Designing a minibinder against the ribosome assembly RNA-binding protein YhbY

Our target is YhbY from Eubacteriales: MINGKQRAMLRKMGNRLDPTIQIGKGGINENVINEARRELFDKELVKISVLRNVPESTKQISDEIARQTGAEVVQVIGRKFVLYKRNEEEPIIML

Our starting design is a 64-residue minibinder: SNRERIRELRRRIRSRRLPRRARRRLARILRMLKDGDFSDDEYVESFINSALEILAEADAAARQ

Let's look at the site. Helix 2 of the binder presents several arginines to the target's acidic D42 and E90 and the nearby backbone. The binder's following loop meets target R16, and its helix 3 lies against the target's nonpolar M13, I93 and M94.

All the structures and outcomes here are computed predictions, with no binding measurements behind them. Each candidate makes one or two swaps in the baseline, meaning the best design so far, and is compared with it. Swaps always refer to the binder.

1. We begin with R21G in helix 2 and E53L in helix 3, and the candidate is about level with the baseline by the score. Binder R21 rests against target E90 and hydrogen-bonds to the backbone of target E89, while glycine only grazes E90. Leucine likewise keeps little of the glutamate's contact with target M94. These contacts may be dispensable, or the two effects may offset each other. Neither swap is kept.

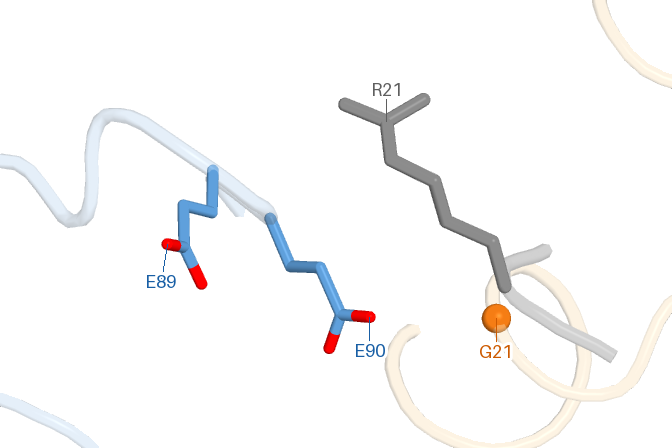
R21G beside target E89 and E90, with the old side chain in gray, the new residue in orange and the target's residues in blue. Dashes in these pictures mark polar contacts in a single prediction; some don't hold up in repeat predictions, and the text doesn't count them.

2. Next comes S50D in helix 3, which is predicted to destabilize the complex. The serine hydrogen-bonds to the backbone of target I92 and M94 and leans on M94. With aspartate, the binder cannot be placed reliably. A likely reason is that a negative charge is costly to bury among nonpolar side chains and backbone carbonyls. The baseline stands.

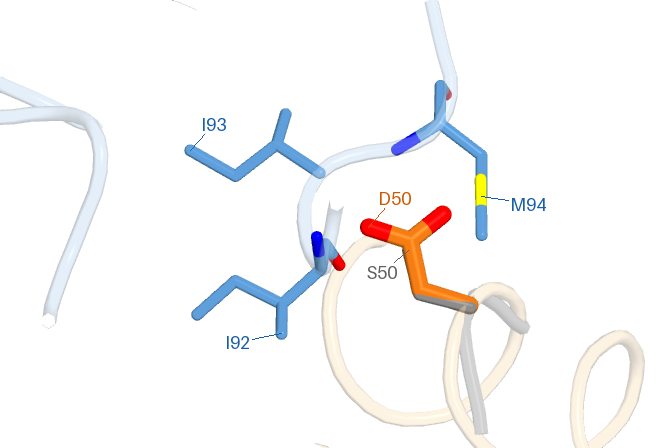
S50D, with the variant laid onto the earlier design's pose, beside target I92, I93 and M94.

3. Pairing R21S in helix 2 with D40S in the loop gives a candidate that is superior by the score. Binder S21 gives up the hydrogen bond to target E89 and only brushes E90. Binder S40 stays against target R16, without the aspartate's salt bridge. Elsewhere, binder R25 gains contact with target I92 and binder Y43 with target L17, while binder S50 loses its packing against target M94. Smaller side chains may let the helices settle differently, though we cannot credit either swap alone. Both enter the baseline.

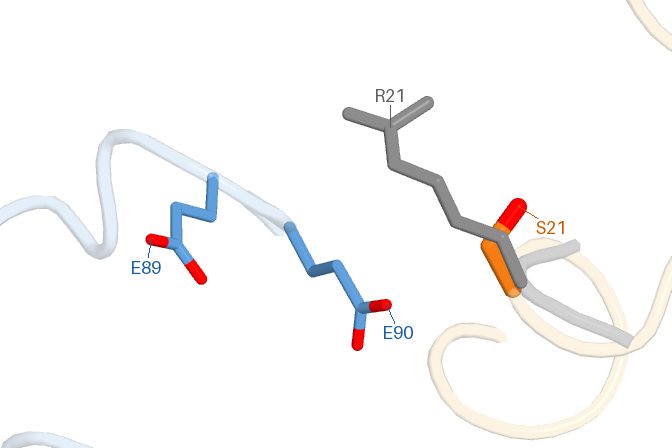
R21S beside target E89 and E90.

4. E42R reverses a charge in helix 3 and is inferior by the score. The glutamate lies against target K12, whereas the arginine finds no lasting partner, plausibly because the two positive charges repel. Contacts around target R16 also rearrange: binder D41 gains a salt bridge and binder D37 a backbone hydrogen bond, but D37 and S40 stop packing there. We keep the glutamate.

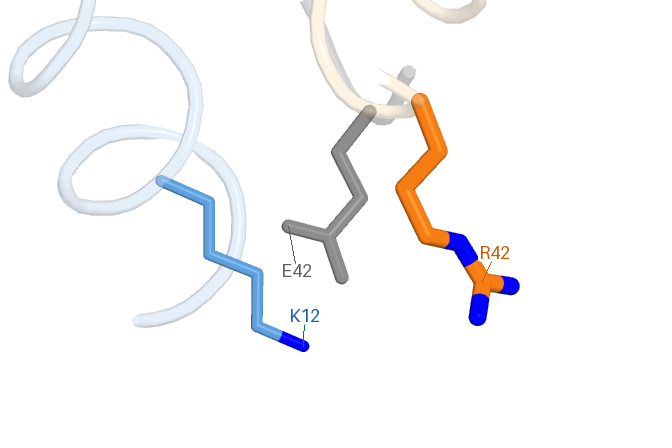
E42R beside target K12.

5. With R28Y in helix 2, the prediction is a less stable complex. Consider how much this arginine does: it hydrogen-bonds to the backbone of target F41, D42 and E90, forms salt bridges with both acids, and lies against D42 and I92. Tyrosine touches target K43 and I92 but replaces none of those polar bonds. The binder shifts, and its R31 loses a salt bridge to target D42. An aromatic ring seems a poor substitute for a charged group with several hydrogen-bond donors, and the arginine stays.

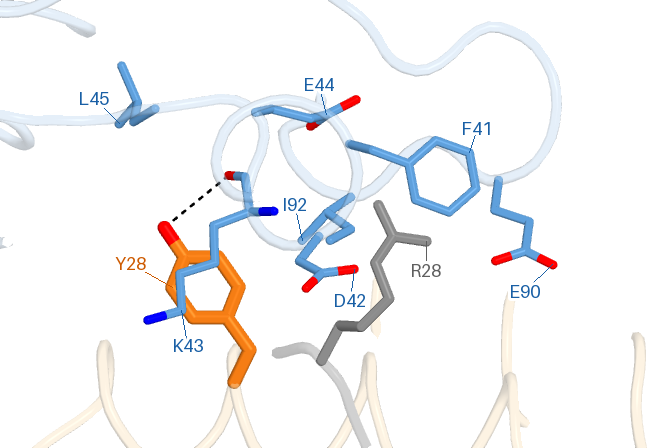
R28Y among target F41, D42, K43, E44, L45, E90 and I92.

6. At the same position, R28M is far inferior by the score. No dependable binding arrangement emerges, so we have no new contacts to read. Methionine is long and flexible like arginine, which suggests that what is missing is the charged, hydrogen-bonding tip. We discard the swap.

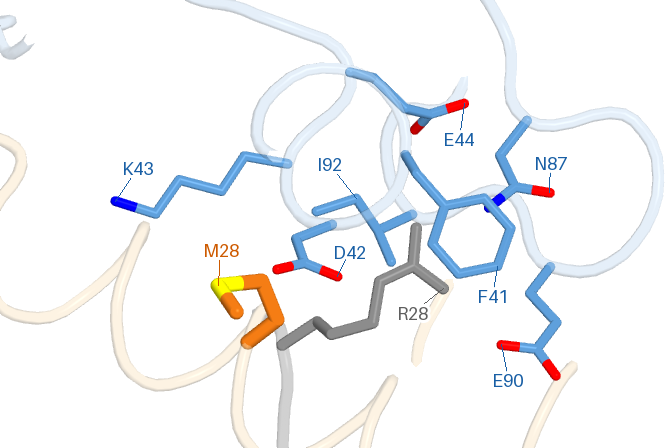
R28M with nearby target residues, including F41, D42, E90 and I92.

7. Now R28M comes together with E53M in helix 3, and the pair is predicted to destabilize the complex. Binder M28 rests on target K43 and I92 without the arginine's polar network, and binder M53 keeps the contact with target M94. Binder R31 loses its bridge to target D42 and sits near the like-charged target K43. The setback is smaller than with R28M alone, for reasons the contacts leave unclear. The baseline is unchanged.

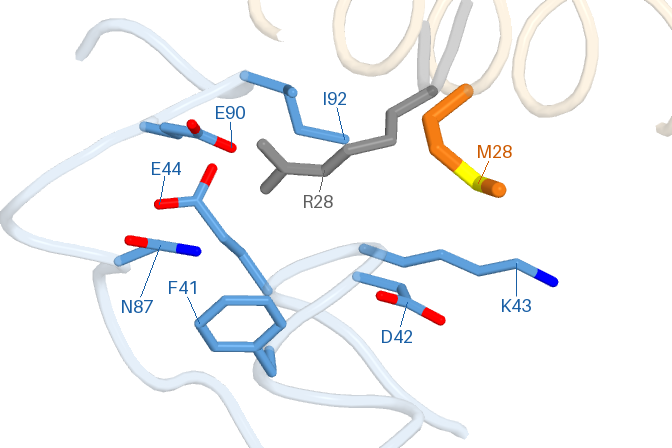
R28M in the double swap, with target residues including D42, K43, E90 and I92.

8. R24K, in helix 2, is predicted to destabilize the complex greatly. The arginine forms a salt bridge with target E90, and with lysine the binder has no trustworthy placement. Notice that the charge is conserved. We can infer that arginine's reach, or its flat, forked end, matters here as well. Binder R24 remains.

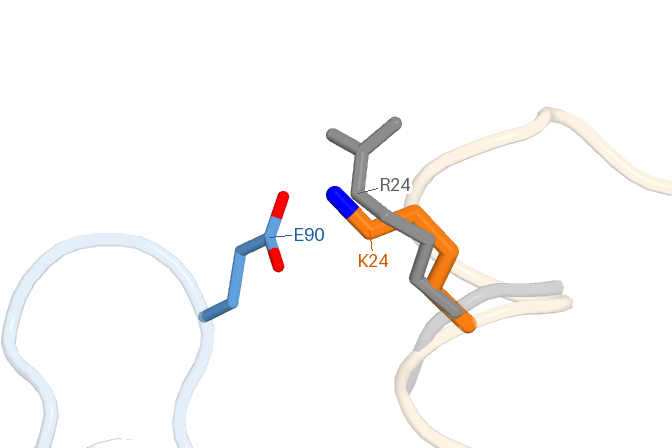
R24K beside target E90.

9. Back in helix 3, E42Q leaves the score essentially unchanged. Glutamine makes only a glancing contact with target K12, where glutamate lies against it, and binder R28 loses its salt bridge to target E90. Taken with E42R, this suggests that the position tolerates a neutral side chain more readily than a positive one. We do not adopt the swap.

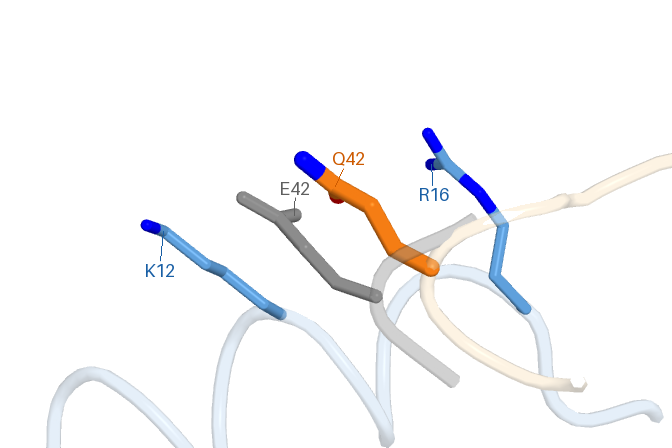
E42Q beside target K12 and R16.

10. S50F, in helix 3, is predicted to stabilize the complex. The serine's backbone hydrogen bonds disappear, and the ring nestles against target M9, M13, I92, I93 and M94. Burying this nonpolar patch apparently outweighs those bonds and other losses, including the salt bridge from binder R28 to target E90. That reading also fits S50D, since a patch that welcomes phenylalanine should resist aspartate. This candidate becomes the baseline.

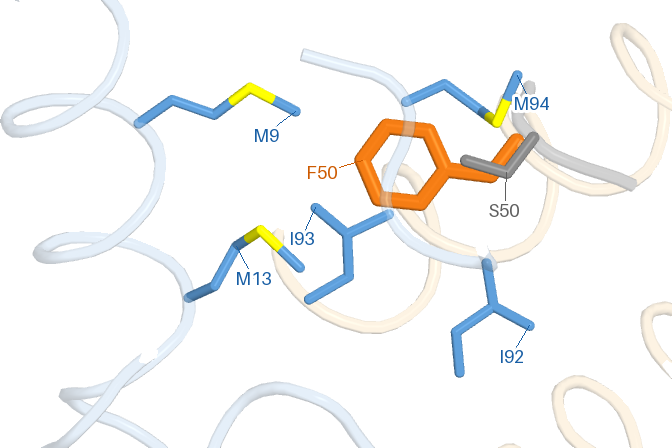
S50F among target M9, M13, I92, I93 and M94.

11. We combine S21R in helix 2 with D41E in helix 3, and the result is far inferior by the score. Binder R21 touches target E90, as the serine does in this baseline, and recovers its hydrogen bond to the backbone of target E89. Neither acid at binder position 41 has a steady partner. The contacts do not explain so large a drop, and we cannot assign it to one swap. Both are dropped.

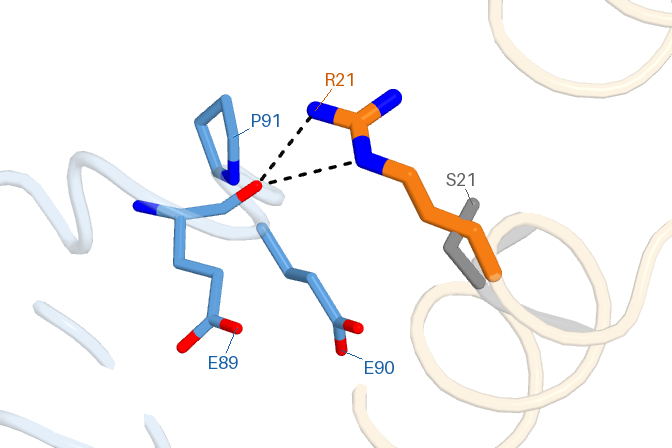
S21R beside target E89, E90 and P91.

12. R25A in helix 2 and E53A in helix 3 are together predicted to destabilize the complex severely. In the baseline, binder R25 lies along target E90 and P91 and hydrogen-bonds to the P91 backbone, while binder E53 meets target M94. The candidate sits in a different pose, with A25 on target I92 and A53 on target R16. One or both long side chains may help hold the binder in register, and we retain them.

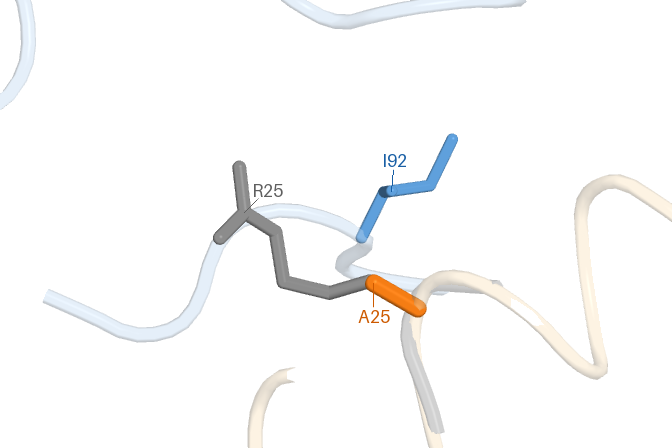
R25A beside target I92, with the old binder laid onto the new pose.

13. D35A, in helix 2, roughly ties with the baseline by the score. Neither residue makes a persistent contact with the target, which may be why so little changes. Binder R28 gains packing against target D42, and binder R24 loses packing against target E90. The aspartate stays.

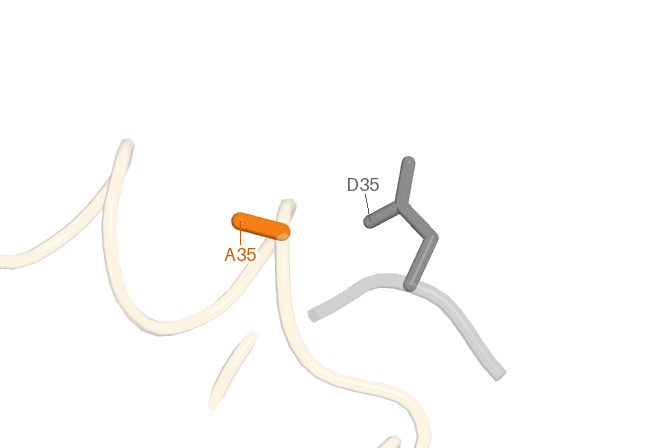
D35A, with the old binder laid onto the new pose and no target residue near enough to draw.

14. I29V removes one carbon from a helix 2 side chain and is superior by the score. Valine touches target I92 just as isoleucine does, so the differences lie elsewhere. Binder D35 gains a salt bridge to target K43, binder D37 a backbone hydrogen bond with target R16, and binder R28 packing against target D42. Some packing on target E90 and I92 is lost. Perhaps the smaller residue lets the end of the helix and the loop seat more closely. We carry it forward.

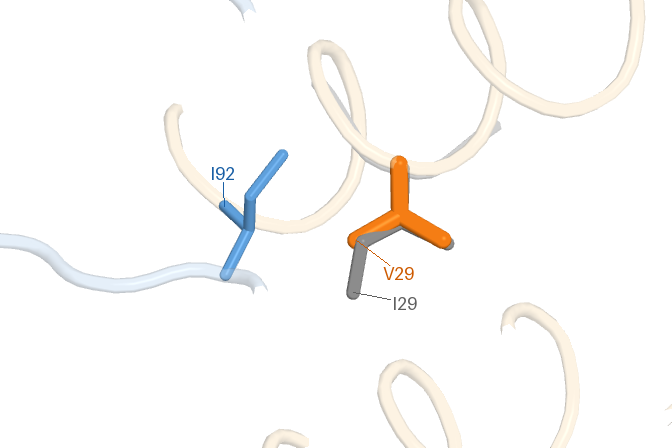
I29V beside target I92.

15. In the loop, F38Q is predicted to stabilize the complex. Neither phenylalanine nor glutamine engages the target consistently, but binder D35 gains a backbone-to-backbone hydrogen bond with target D18. The benefit is therefore probably indirect, perhaps through the shape of the loop. The glutamine joins the baseline.

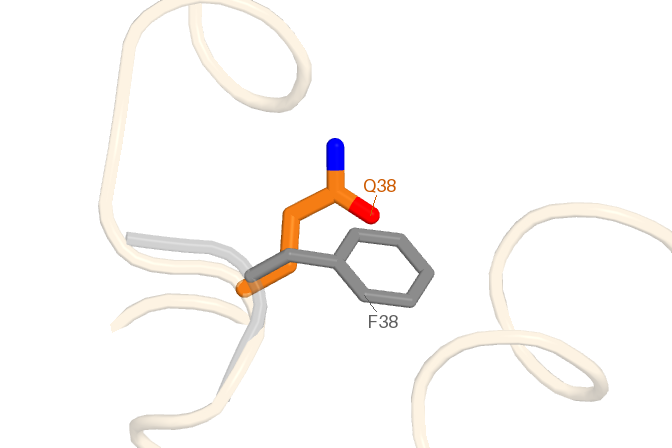
F38Q, with no target residue near enough to draw.

16. Next door in the loop, D37N is inferior by the score. The aspartate holds target R16 through packing, a salt bridge and a backbone-to-backbone hydrogen bond. Asparagine keeps only the packing. Because the two residues are nearly the same shape, the lost charge is the likeliest cause. We stay with aspartate.

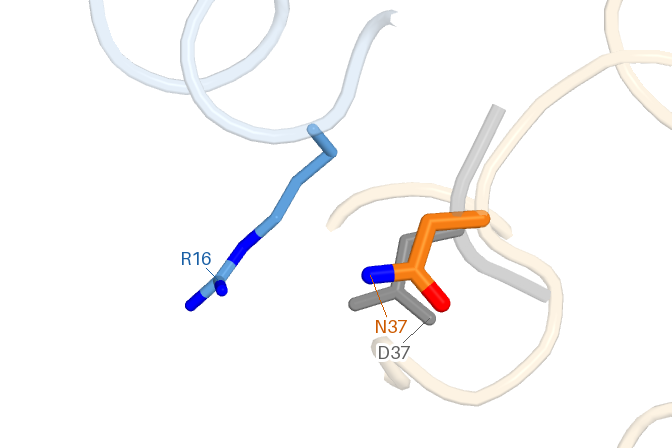
D37N beside target R16.

17. Y43E, in helix 3, is predicted to destabilize the complex by a wide margin. The tyrosine spreads across target M13, R16 and L17, and the glutamate variant yields no convincing bound structure. Although glutamate could in principle pair with that arginine, it removes a broad ring and brings charge to two nonpolar neighbors, which probably costs much more. The tyrosine is kept.

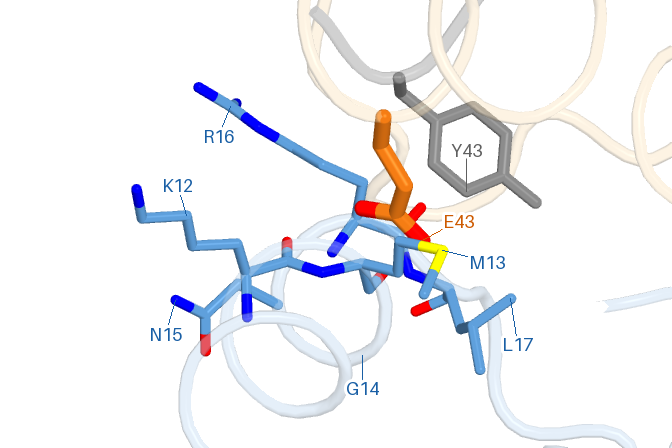
Y43E, with the variant laid onto the earlier design's pose, beside target residues including M13, R16 and L17.

The best design overall is candidate 15, which carries R21S, I29V, F38Q, D40S and S50F and is far superior to the start by the score. Its interface is predicted with confidence, and here is its sequence: SNRERIRELRRRIRSRRLPRSARRRLARVLRMLKDGDQSSDEYVESFINFALEILAEADAAARQ

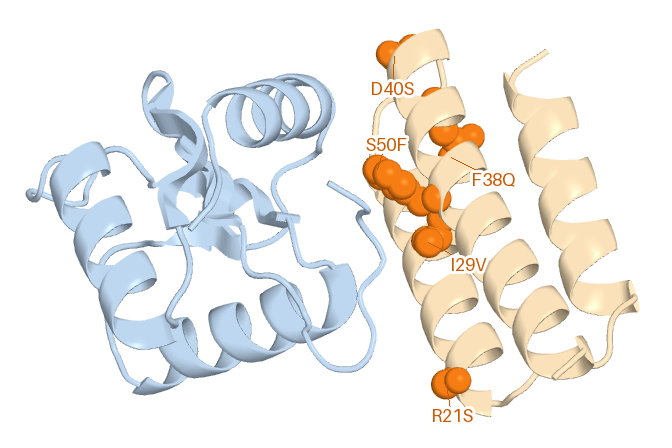
The whole final complex, with the target in pale blue, the binder in pale orange and the side chains that differ from the start as orange spheres.

So what does this target want from a binder? Facing target D42, E90 and the surrounding backbone, the predictions favor arginines at binder positions 24 and 28. Lysine does not stand in at 24, nor tyrosine or methionine at 28. Binder R25 may belong in this group, though it is only changed alongside another residue. At binder position 29, valine is preferred to isoleucine against target I92.

Along helix 3, the predictions favor aromatic rings: phenylalanine at binder position 50 for the target's methionine and isoleucine patch, and tyrosine at 43 across target M13, R16 and L17. In the binder's loop, they favor aspartate at 37 to pair with target R16, and glutamine over phenylalanine at 38. The serines at binder positions 21 and 40 are supported only as a pair.

What the predictions tell us to avoid is an acid at binder position 43 or 50, arginine at 42 near target K12, and neutralizing the charge at binder position 28 or 37.